# Design review of a minibinder against a Bacteroidota GrpB family protein

The target is a GrpB family protein from Bacteroidota.

Target sequence: MLIQPYKKSWKDDFTSISSILKEALVGFKISIEHIGSTSIPDLAAKPIIDIDIAYYLPDDFEKIKSGLEKIGYHHNGNQGIPDREVFKRNSTTNKYKVLDSISHHLYVCPAHSEELQKHILFRDHLLKNEAARIQYQIMKFEIAEEANQDRKKYAQLKEVKTRAFINTSIKNEK

Starting binder sequence: NEDNENGEIEESDFESPEEKENIIFFAKIFIRYIKEGRFRLLIYLKSKMSKKLRRKTRKMMRRIKREQ

In silico complex, binder last:
């Protein structure tokens, strides 16, 4: 099953990863955000921690990239989304076992990124609004069933079928 | 068994138009899940709802079924 019941350990997982990231990037003005469904208590989700690092000085990106590479990430481009750079784990032979044992997506965004703002606003809406959480959970279960639990089909259907709901949720947070 | 649950949903039961739309959505989904025999999913979703939200949803389900 693609979608699993919420686990309280997901908050601890984020904290463990975030601590390593903060140490590796000490000296840069950054924010590290737990985003996506695993950041929302009682919301069923794929068990993958979604993390946005926001940076505030334009020249800091290349230095942040270097810091992340030193702890075993590689830069995988923006994957077609402006102002959102993807970082992925290399092989599992480094000293950061936490980063290799906890499934996560790592994104680096300038602080003004529209994509970053969208992630934060949607998360905050779902944290505050019980009905929205339940509705979004239903939508994801329905989409996963329509996709026959196929990860690629699920991602394709989710993009289309949740767009209006997400946009409305974000407007209600403004 | 539950006198509150036998009552009709009234316009005064909603705190906002948005809440009304949400309750209608939940009620229609739950009616469909019952019709399709998806009881485990129904029980799971109910477990994630406050008592107040479950009660309003159940009252709305009765109204929708009666109006069919």
């Amino acid at each position: 099953m693609l979608i699993q019941p919420y686990k309280k350990s997901w908050k601890d997982d984020f904290t463990s990863i975030s601590s390593i990231l903060k140490e590796a990037l000490v000296g840069f003005k950054i924010s590290i955000e737990h985003i996506g469904s695993t950041s929302i208590p009682d919301l069923a989700a794929k068990p993958i921690i979604d993390i946005d690092i926001a940076y505030y000085l334009p020249d800091d990106f290349e230095k942040i990239k270097s810091g992340l590479e030193k702890i075993g990430y590689h830069h995988n481009g923006n994957q077609g989304i402006p102002d959102r750079e993807v970082f992925k784990r290399n092989s599992t032979t480094n000293k950061y076992k936490v980063l290799d044992s906890i499934s996560h997506h790592l994104y680096v965004c300038p602080a003004h990124s529209e994509e970053l703002q969208k992630h934060i606003l949607f998360r905050d809406h779902l944290l505050k609004n019980e009905a929205a959480r339940i509705q979004y959970q239903i939508m994801k279960f329905e989409i996963a069933e329509e996709a026959n639990q196929d990860r690629k089909k699920y991602a394709q259907l989710k993009e289309v079928k949740t767009r209006a709901f997400i946009n409305t949720s974000i407007k209600n947070e403004k | 068994n539950e006198d509150n649950e036998n009552g009709e949903i009234e316009e005064s039961d909603f705190e906002s138009p948005e809440e009304k739309e949400n309750i209608i959505f939940f009620a229609k989904i739950f009616i469909r899940y019952i019709k399709e025999g998806r009881f485990r999913l129904l029980i799971y979703l109910k477990s994630k709802m406050s008592k107040k939200l479950r009660r309003k949803t159940r009252k709305m389900m009765r109204r929708i079924k009666r109006e069919q």

The structures and binding effects described here are all computed predictions, and none has been measured.

## Charged contacts at the edges of the interface

For the binder replacement R32L, the predicted outcome is a large loss of affinity. In the starting design, R32 on helix 1 forms a salt bridge with target E142. Leucine has no charge to offer that carboxylate, and the mutant cannot be placed on the target with confidence. The missing salt bridge is the likely cause, and the starting design remains the parent.

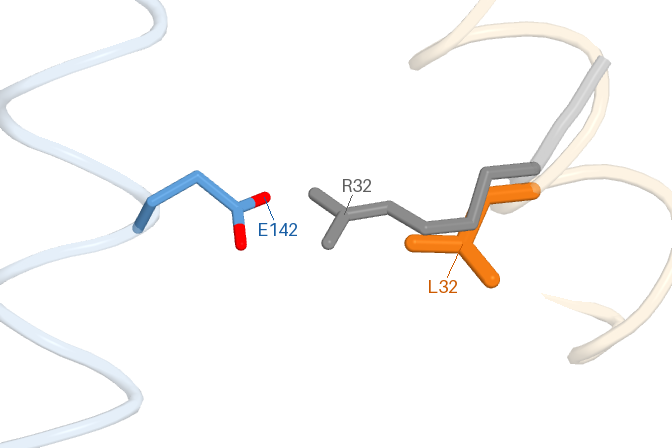
Close-up of R32L with target E142, showing the old side chain in gray, the new one in orange and the target in blue. Dashes in these pictures mark polar contacts in a single prediction; the text follows the consensus of the predictions, so the two can differ.

Together, R38K and I43R appear to improve predicted binding. R38, in the loop after binder helix 1, pairs with both E142 and E145 of the target, whereas lysine keeps the positive charge and pairs with E145 alone. Position 43, on helix 2, makes no lasting contact as either isoleucine or arginine. The contacts do not explain the gain, and neither replacement can take the credit alone. Both pass into the new parent.

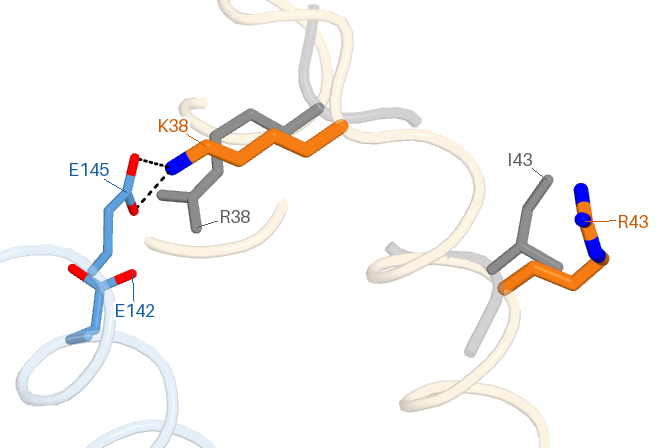
Close-up of R38K and I43R with target E142 and E145.

Here is what K48T does to this binder: it raises predicted affinity. K48 on helix 2 lies against target D42 and forms a salt bridge with it. Threonine gives that up for two hydrogen bonds, one from its backbone to target R133 and another to target Q137. Nearby, binder Y44 gains a hydrogen bond to the backbone of target Y6, and binder L45 comes against target Q137. A short polar side chain probably lets helix 2 sit more snugly against the target helix. K48T is carried forward.

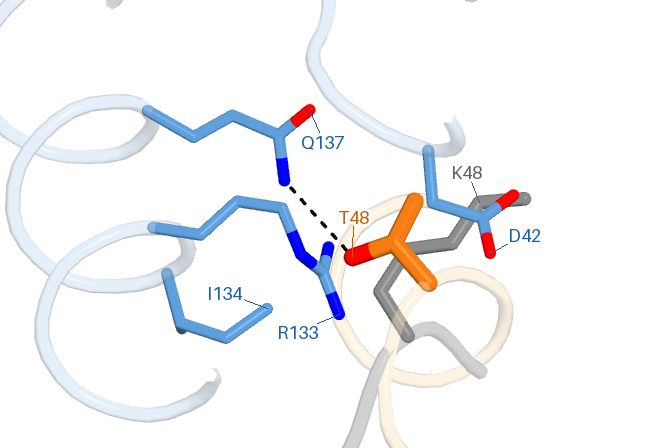
Close-up of K48T with target D42, R133, I134 and Q137.

## Along the target helix from E130 to E142

When the binder is modified through M49Y and L53N, its predicted affinity falls sharply. In the parent, loop residue M49 rests on target I134, and L53 on helix 3 rests on target E130. The mutant yields no reliable bound arrangement. A rigid ring in place of flexible methionine and an amide in place of leucine could each spoil this packing, but the pair does not separate their effects. Neither is kept.

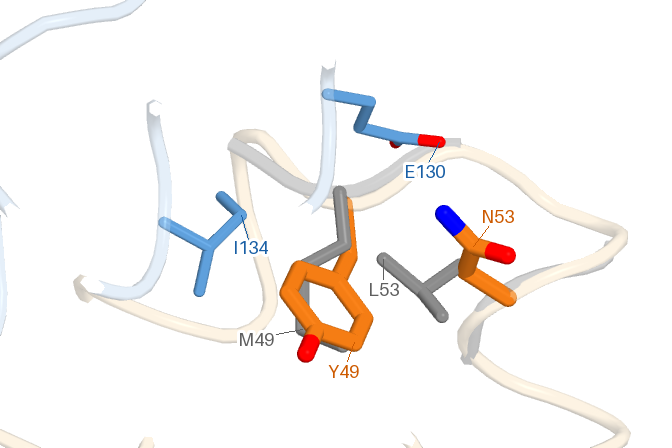
Close-up of M49Y and L53N, laid onto the parent's pose, with target E130 and I134.

Introduced together, R32N and S50Y give a lower predicted affinity. Asparagine at binder position 32 is short and neutral, and the salt bridge to target E142 disappears. In the binder loop, Y50 keeps the backbone hydrogen bond to target E130 but exchanges serine's side-chain hydrogen bond for packing. Binder T48 also picks up a contact with target D42. The added packing seems not to repay the lost polar interactions, though either replacement could be responsible. The parent stands.

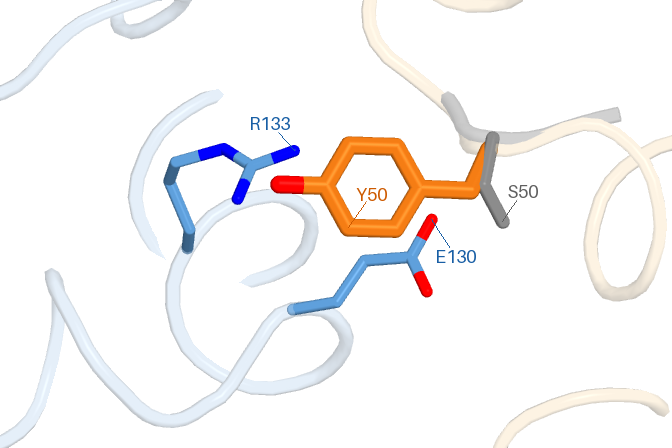
Close-up of S50Y with target E130 and R133.

For L53G, the predicted outcome is a severe loss of affinity. Glycine removes the side chain that lies against target E130, and the model no longer settles on a trustworthy complex. Glycine is also a poor helix former, so the cost may come from a looser helix 3 as well as from lost packing. The parent keeps L53.

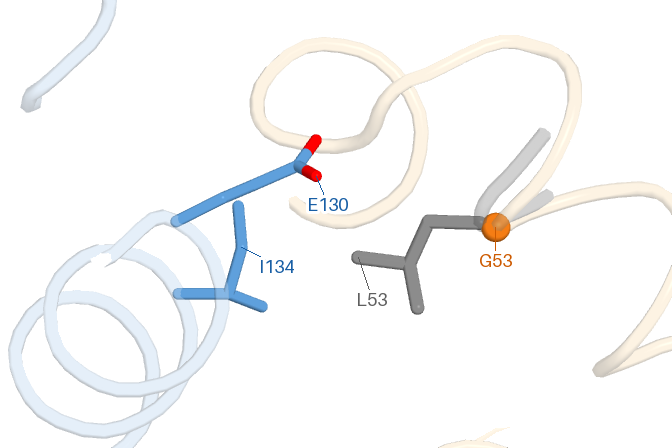
Close-up of L53G, laid onto the parent's pose, with target E130 and I134.

I29M appears to have little effect on predicted binding. I29 on binder helix 1 touches target I138, and the longer methionine keeps that contact while also reaching target E142. Elsewhere, binder Y44 loses its hydrogen bond to the backbone of target Y6. Either hydrophobic side chain seems adequate to cover this spot, and the parent retains isoleucine.

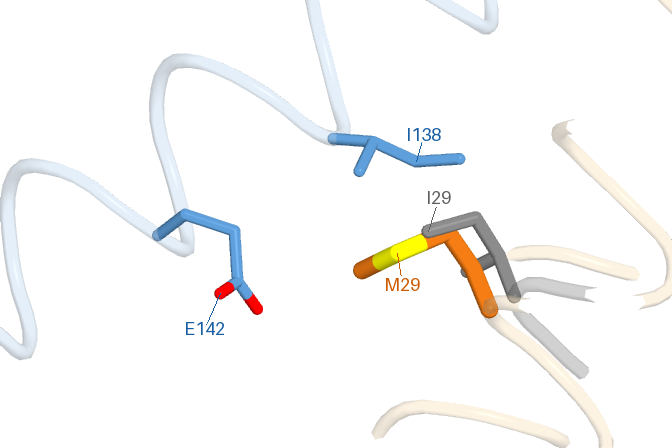
Close-up of I29M with target I138 and E142.

What R32V does to this binder is lower its predicted affinity steeply. Valine makes no stable contact in place of the salt bridge to target E142, and the binder shifts on the target. The hydrogen bonds from binder Y44 to target Y6 and from binder T48 to target R133 go too. Every mutant lacking R32 fares worse, which suggests that its long, charged side chain helps hold the binder in register. Arginine stays.

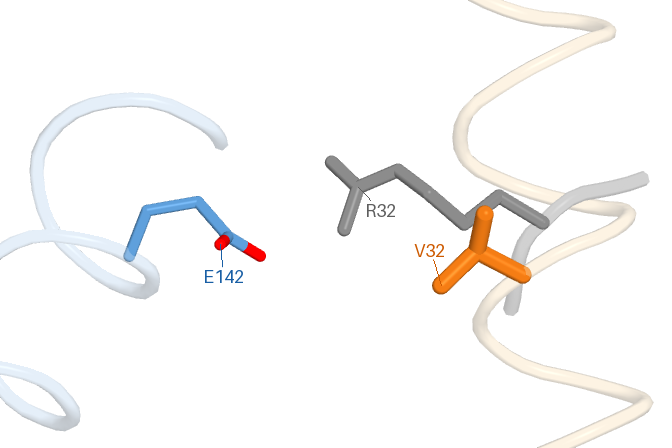
Close-up of R32V with target E142.

## Binder helices 2 and 3 and the loop between them

With the binder modified through Y44R, predicted affinity falls a long way. Y44 on helix 2 nestles among target P5, A44 and F141 and forms hydrogen bonds with target Q137 and the backbone of target Y6. Arginine keeps only the F141 contact and finds a new hydrogen bond to the backbone of target I3. Binder L45 also loses touch with target Q137, and binder T48 loses its bond to target R133. A broad aromatic ring probably fills this space between the target's loops and helix better than a flexible, charged chain. The mutant is set aside.

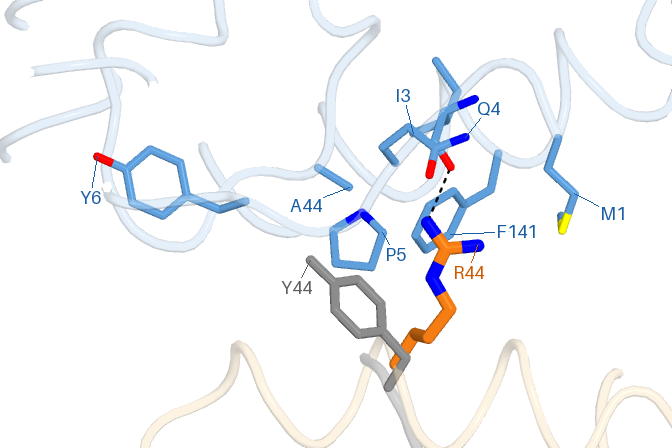
Close-up of Y44R with target M1, I3, Q4, P5, Y6, A44 and F141.

Introduced into helix 2, L41E compromises predicted affinity. Leucine lies against the ring of target F141, while glutamate makes no persistent contact. Binder L45 comes away from target Q137 and F141, and binder Y33 loses its hydrogen bond to target E142. A carboxylate is a poor partner for an aromatic face, and the target's nearby E142 and E145 may repel it. L41 is retained.

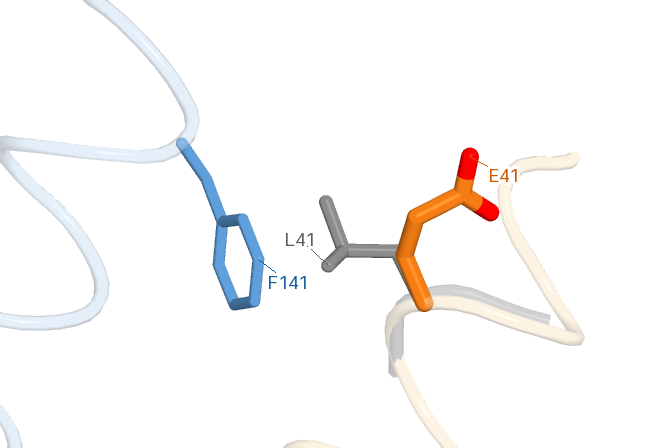
Close-up of L41E with target F141.

For L53Q, the predicted outcome is a large drop in affinity. Glutamine does not maintain leucine's packing against target E130, and the binder moves. On helix 1, N22 slides from target A131 to I134, F25 also meets target I134, and F26 leaves target A131 and Q135. Binder L41 gains a contact with target E142. Since glutamine is comfortable in a helix, the result suggests that leucine's nonpolar bulk matters for positioning the binder. The parent is unchanged.

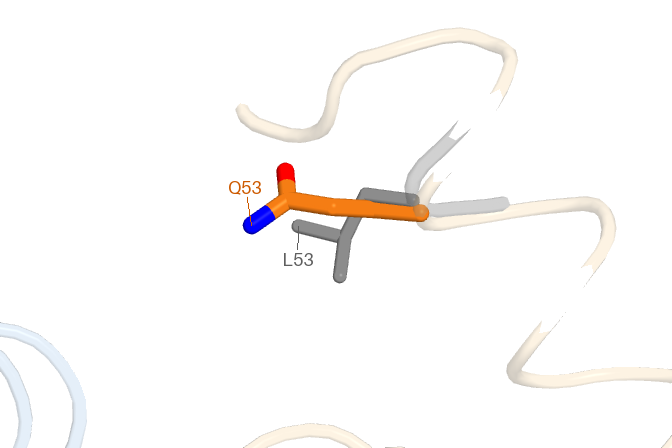
Close-up of L53Q with the parent binder laid onto the new pose and no target residue near enough to draw.

L41I with L53N appears to impair predicted binding. Isoleucine preserves the contact with target F141 and adds one with target M1, while N53 forms a hydrogen bond to target E130 where leucine packs. Binder Y44 and T48 both gain contacts with target D42, but T48 loses its bond to target R133, and binder F26 leaves target I138. The new bond to E130 may be why the loss is milder than in the other position 53 mutants, though the paired replacement leaves this uncertain. Neither is adopted.

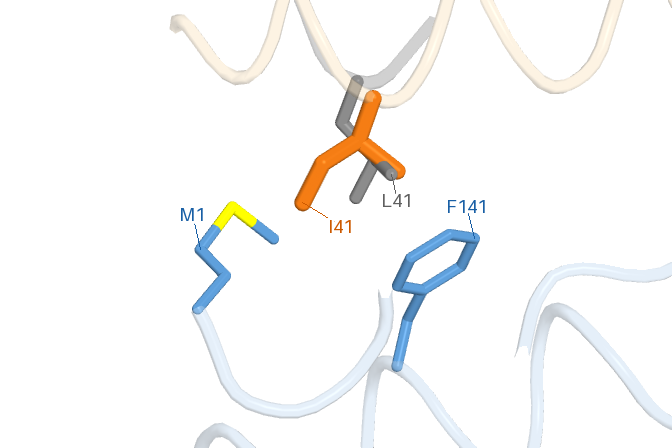
Close-up of L41I with target M1 and F141.

Here is what S50N does: it greatly lowers predicted affinity. Like serine, asparagine at this loop position bonds to target E130 through both backbone and side chain, and it adds packing there, so the local contacts do not explain the loss. Farther off, binder Y44 gains packing against target Q137 but loses its bond to target Y6, and binder T48 loses its bond to target R133. The loop may influence how helix 2 sits. Size alone is an unlikely cause, because the mutant carrying the larger Y50 suffers less. S50 stays.

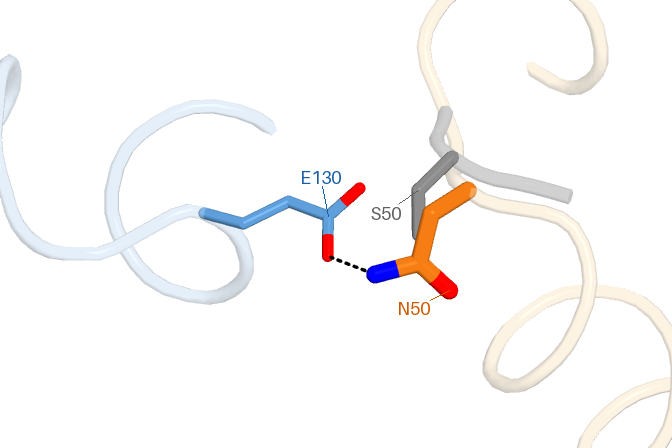
Close-up of S50N with target E130.

When helix 2 is modified through L41Y and Y44H, predicted affinity falls. Y41 keeps leucine's contact with target F141, extends to target M1 and E145, and forms hydrogen bonds with target E145 and Q149. Binder R40 also reaches target M1. H44 still touches target P5 and F141 but lacks tyrosine's contacts with target A44, Y6 and Q137, and the bond from binder T48 to target R133 is lost. Losses around the smaller ring may outweigh the additions at position 41, although neither replacement is tested alone. The parent keeps both original residues.

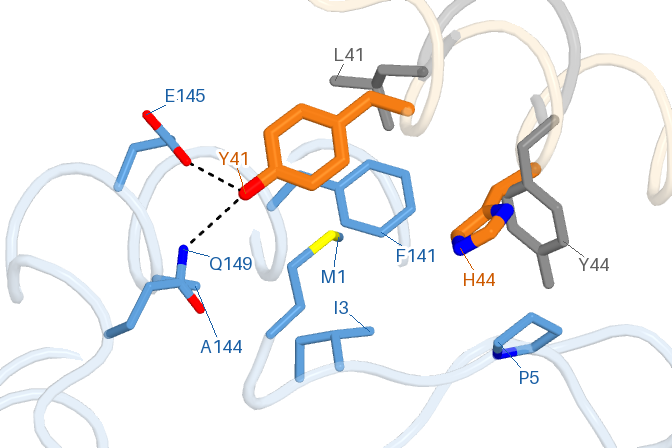
Close-up of L41Y and Y44H with target M1, I3, P5, F141, A144, E145 and Q149.

Introduced into the binder, T48Y gives a much reduced predicted affinity. Tyrosine leans on target D42 and makes neither of threonine's hydrogen bonds to target R133 and Q137. It resembles the original lysine in this respect, as both are large side chains that engage D42 in the target's loop. The position seems better served by a small polar residue that engages the target helix, and T48 is retained.

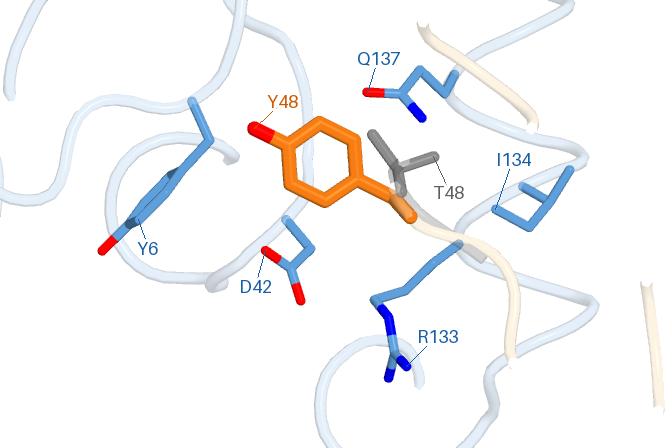
Close-up of T48Y with target Y6, D42, R133, I134 and Q137.

## The face of binder helix 1

For F26I, the predicted outcome is a gain of affinity. Phenylalanine contacts target A131, I134, Q135 and I138, and isoleucine keeps the three nonpolar partners while releasing Q135. Binder E18 now forms hydrogen bonds with target H125 and N172 and lies against the latter. The smaller side chain may let the beginning of helix 1 settle closer to the target. Binder Y44 loses its hydrogen bonds to target Y6 and Q137, which suggests that its packing matters more than those bonds. F26I joins the parent.

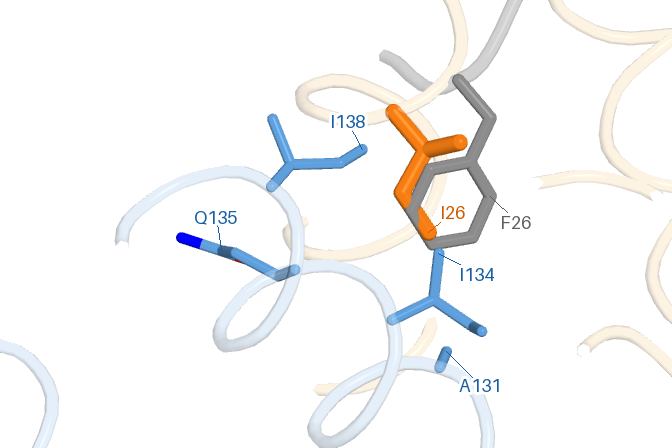
Close-up of F26I with target A131, I134, Q135 and I138.

E21S appears to leave predicted binding about where it is. Whether glutamate or serine, this helix 1 residue only grazes target Q135. It probably lies too far toward the rim for its charge or length to matter much, and the parent keeps E21.

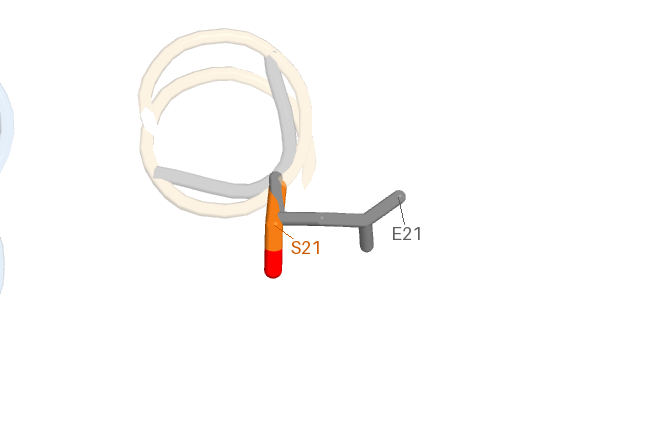
Close-up of E21S, with no target residue near enough to draw.

As for what F25Y does to this binder, it keeps predicted affinity essentially unchanged. Both rings lie across target Q135, I138 and M139, and the added hydroxyl gains no hydrogen bond to the target. The shared aromatic surface seems to do the work, so F25 remains.

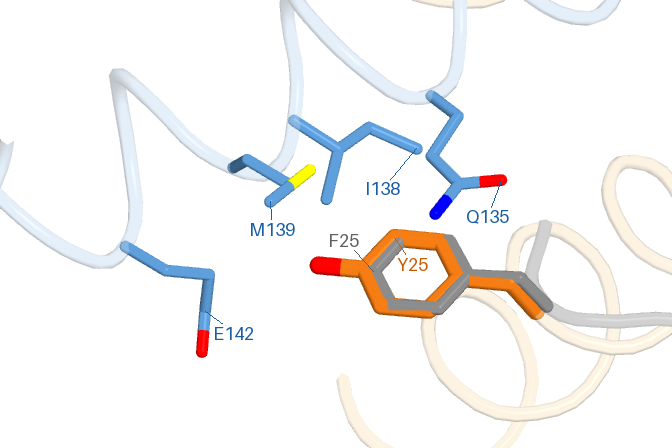
Close-up of F25Y with target Q135, I138, M139 and E142.

## The interface as a whole

The best design in the series carries R38K, I43R, K48T and F26I. It is predicted to bind far better than the starting design, and its interface is modelled with confidence.

Final binder sequence: NEDNENGEIEESDFESPEEKENIIFIAKIFIRYIKEGKFRLLRYLKSTMSKKLRRKTRKMMRRIKREQ

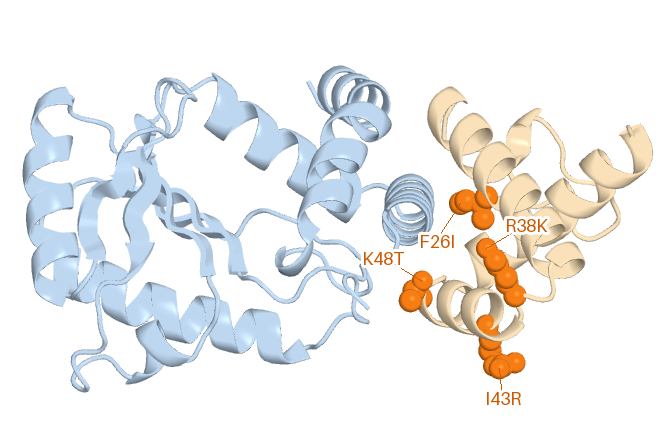
The whole final complex, with the target in pale blue, the binder in pale orange and the side chains that differ from the start as orange spheres.

The predictions favor a binder that covers the nonpolar stripe formed by target A131, I134, I138 and F141. On binder helix 1, that means an aromatic ring at 25, isoleucine in preference to phenylalanine at 26, and isoleucine or methionine at 29. On helix 2, L41 and L45 cover target F141, while Y44 spans from there to target P5 and A44. Binder M49 and L53 cover the other end, around target I134, and every mutant that replaces L53 is predicted to bind less well.

Around this stripe, the predictions favor specific polar partners. Target E142 is met by binder R32 and Y33, and target E145 by a positive residue at binder position 38, although lysine's advantage there is seen only alongside I43R. Serine at binder position 50 suits target E130, and binder E18 reaches target H125 and N172. Threonine at binder position 48 suits target R133 and Q137, and its backbone bond to R133 is missing in many of the poorer mutants.

The predictions argue against neutral residues at binder position 32, glycine or polar residues at 53, glutamate at 41, arginine at 44, large side chains at 48 and asparagine at 50. They also give little reward for extra contacts as such, since several mutants add packing or hydrogen bonds and still lose predicted affinity while established contacts elsewhere come apart.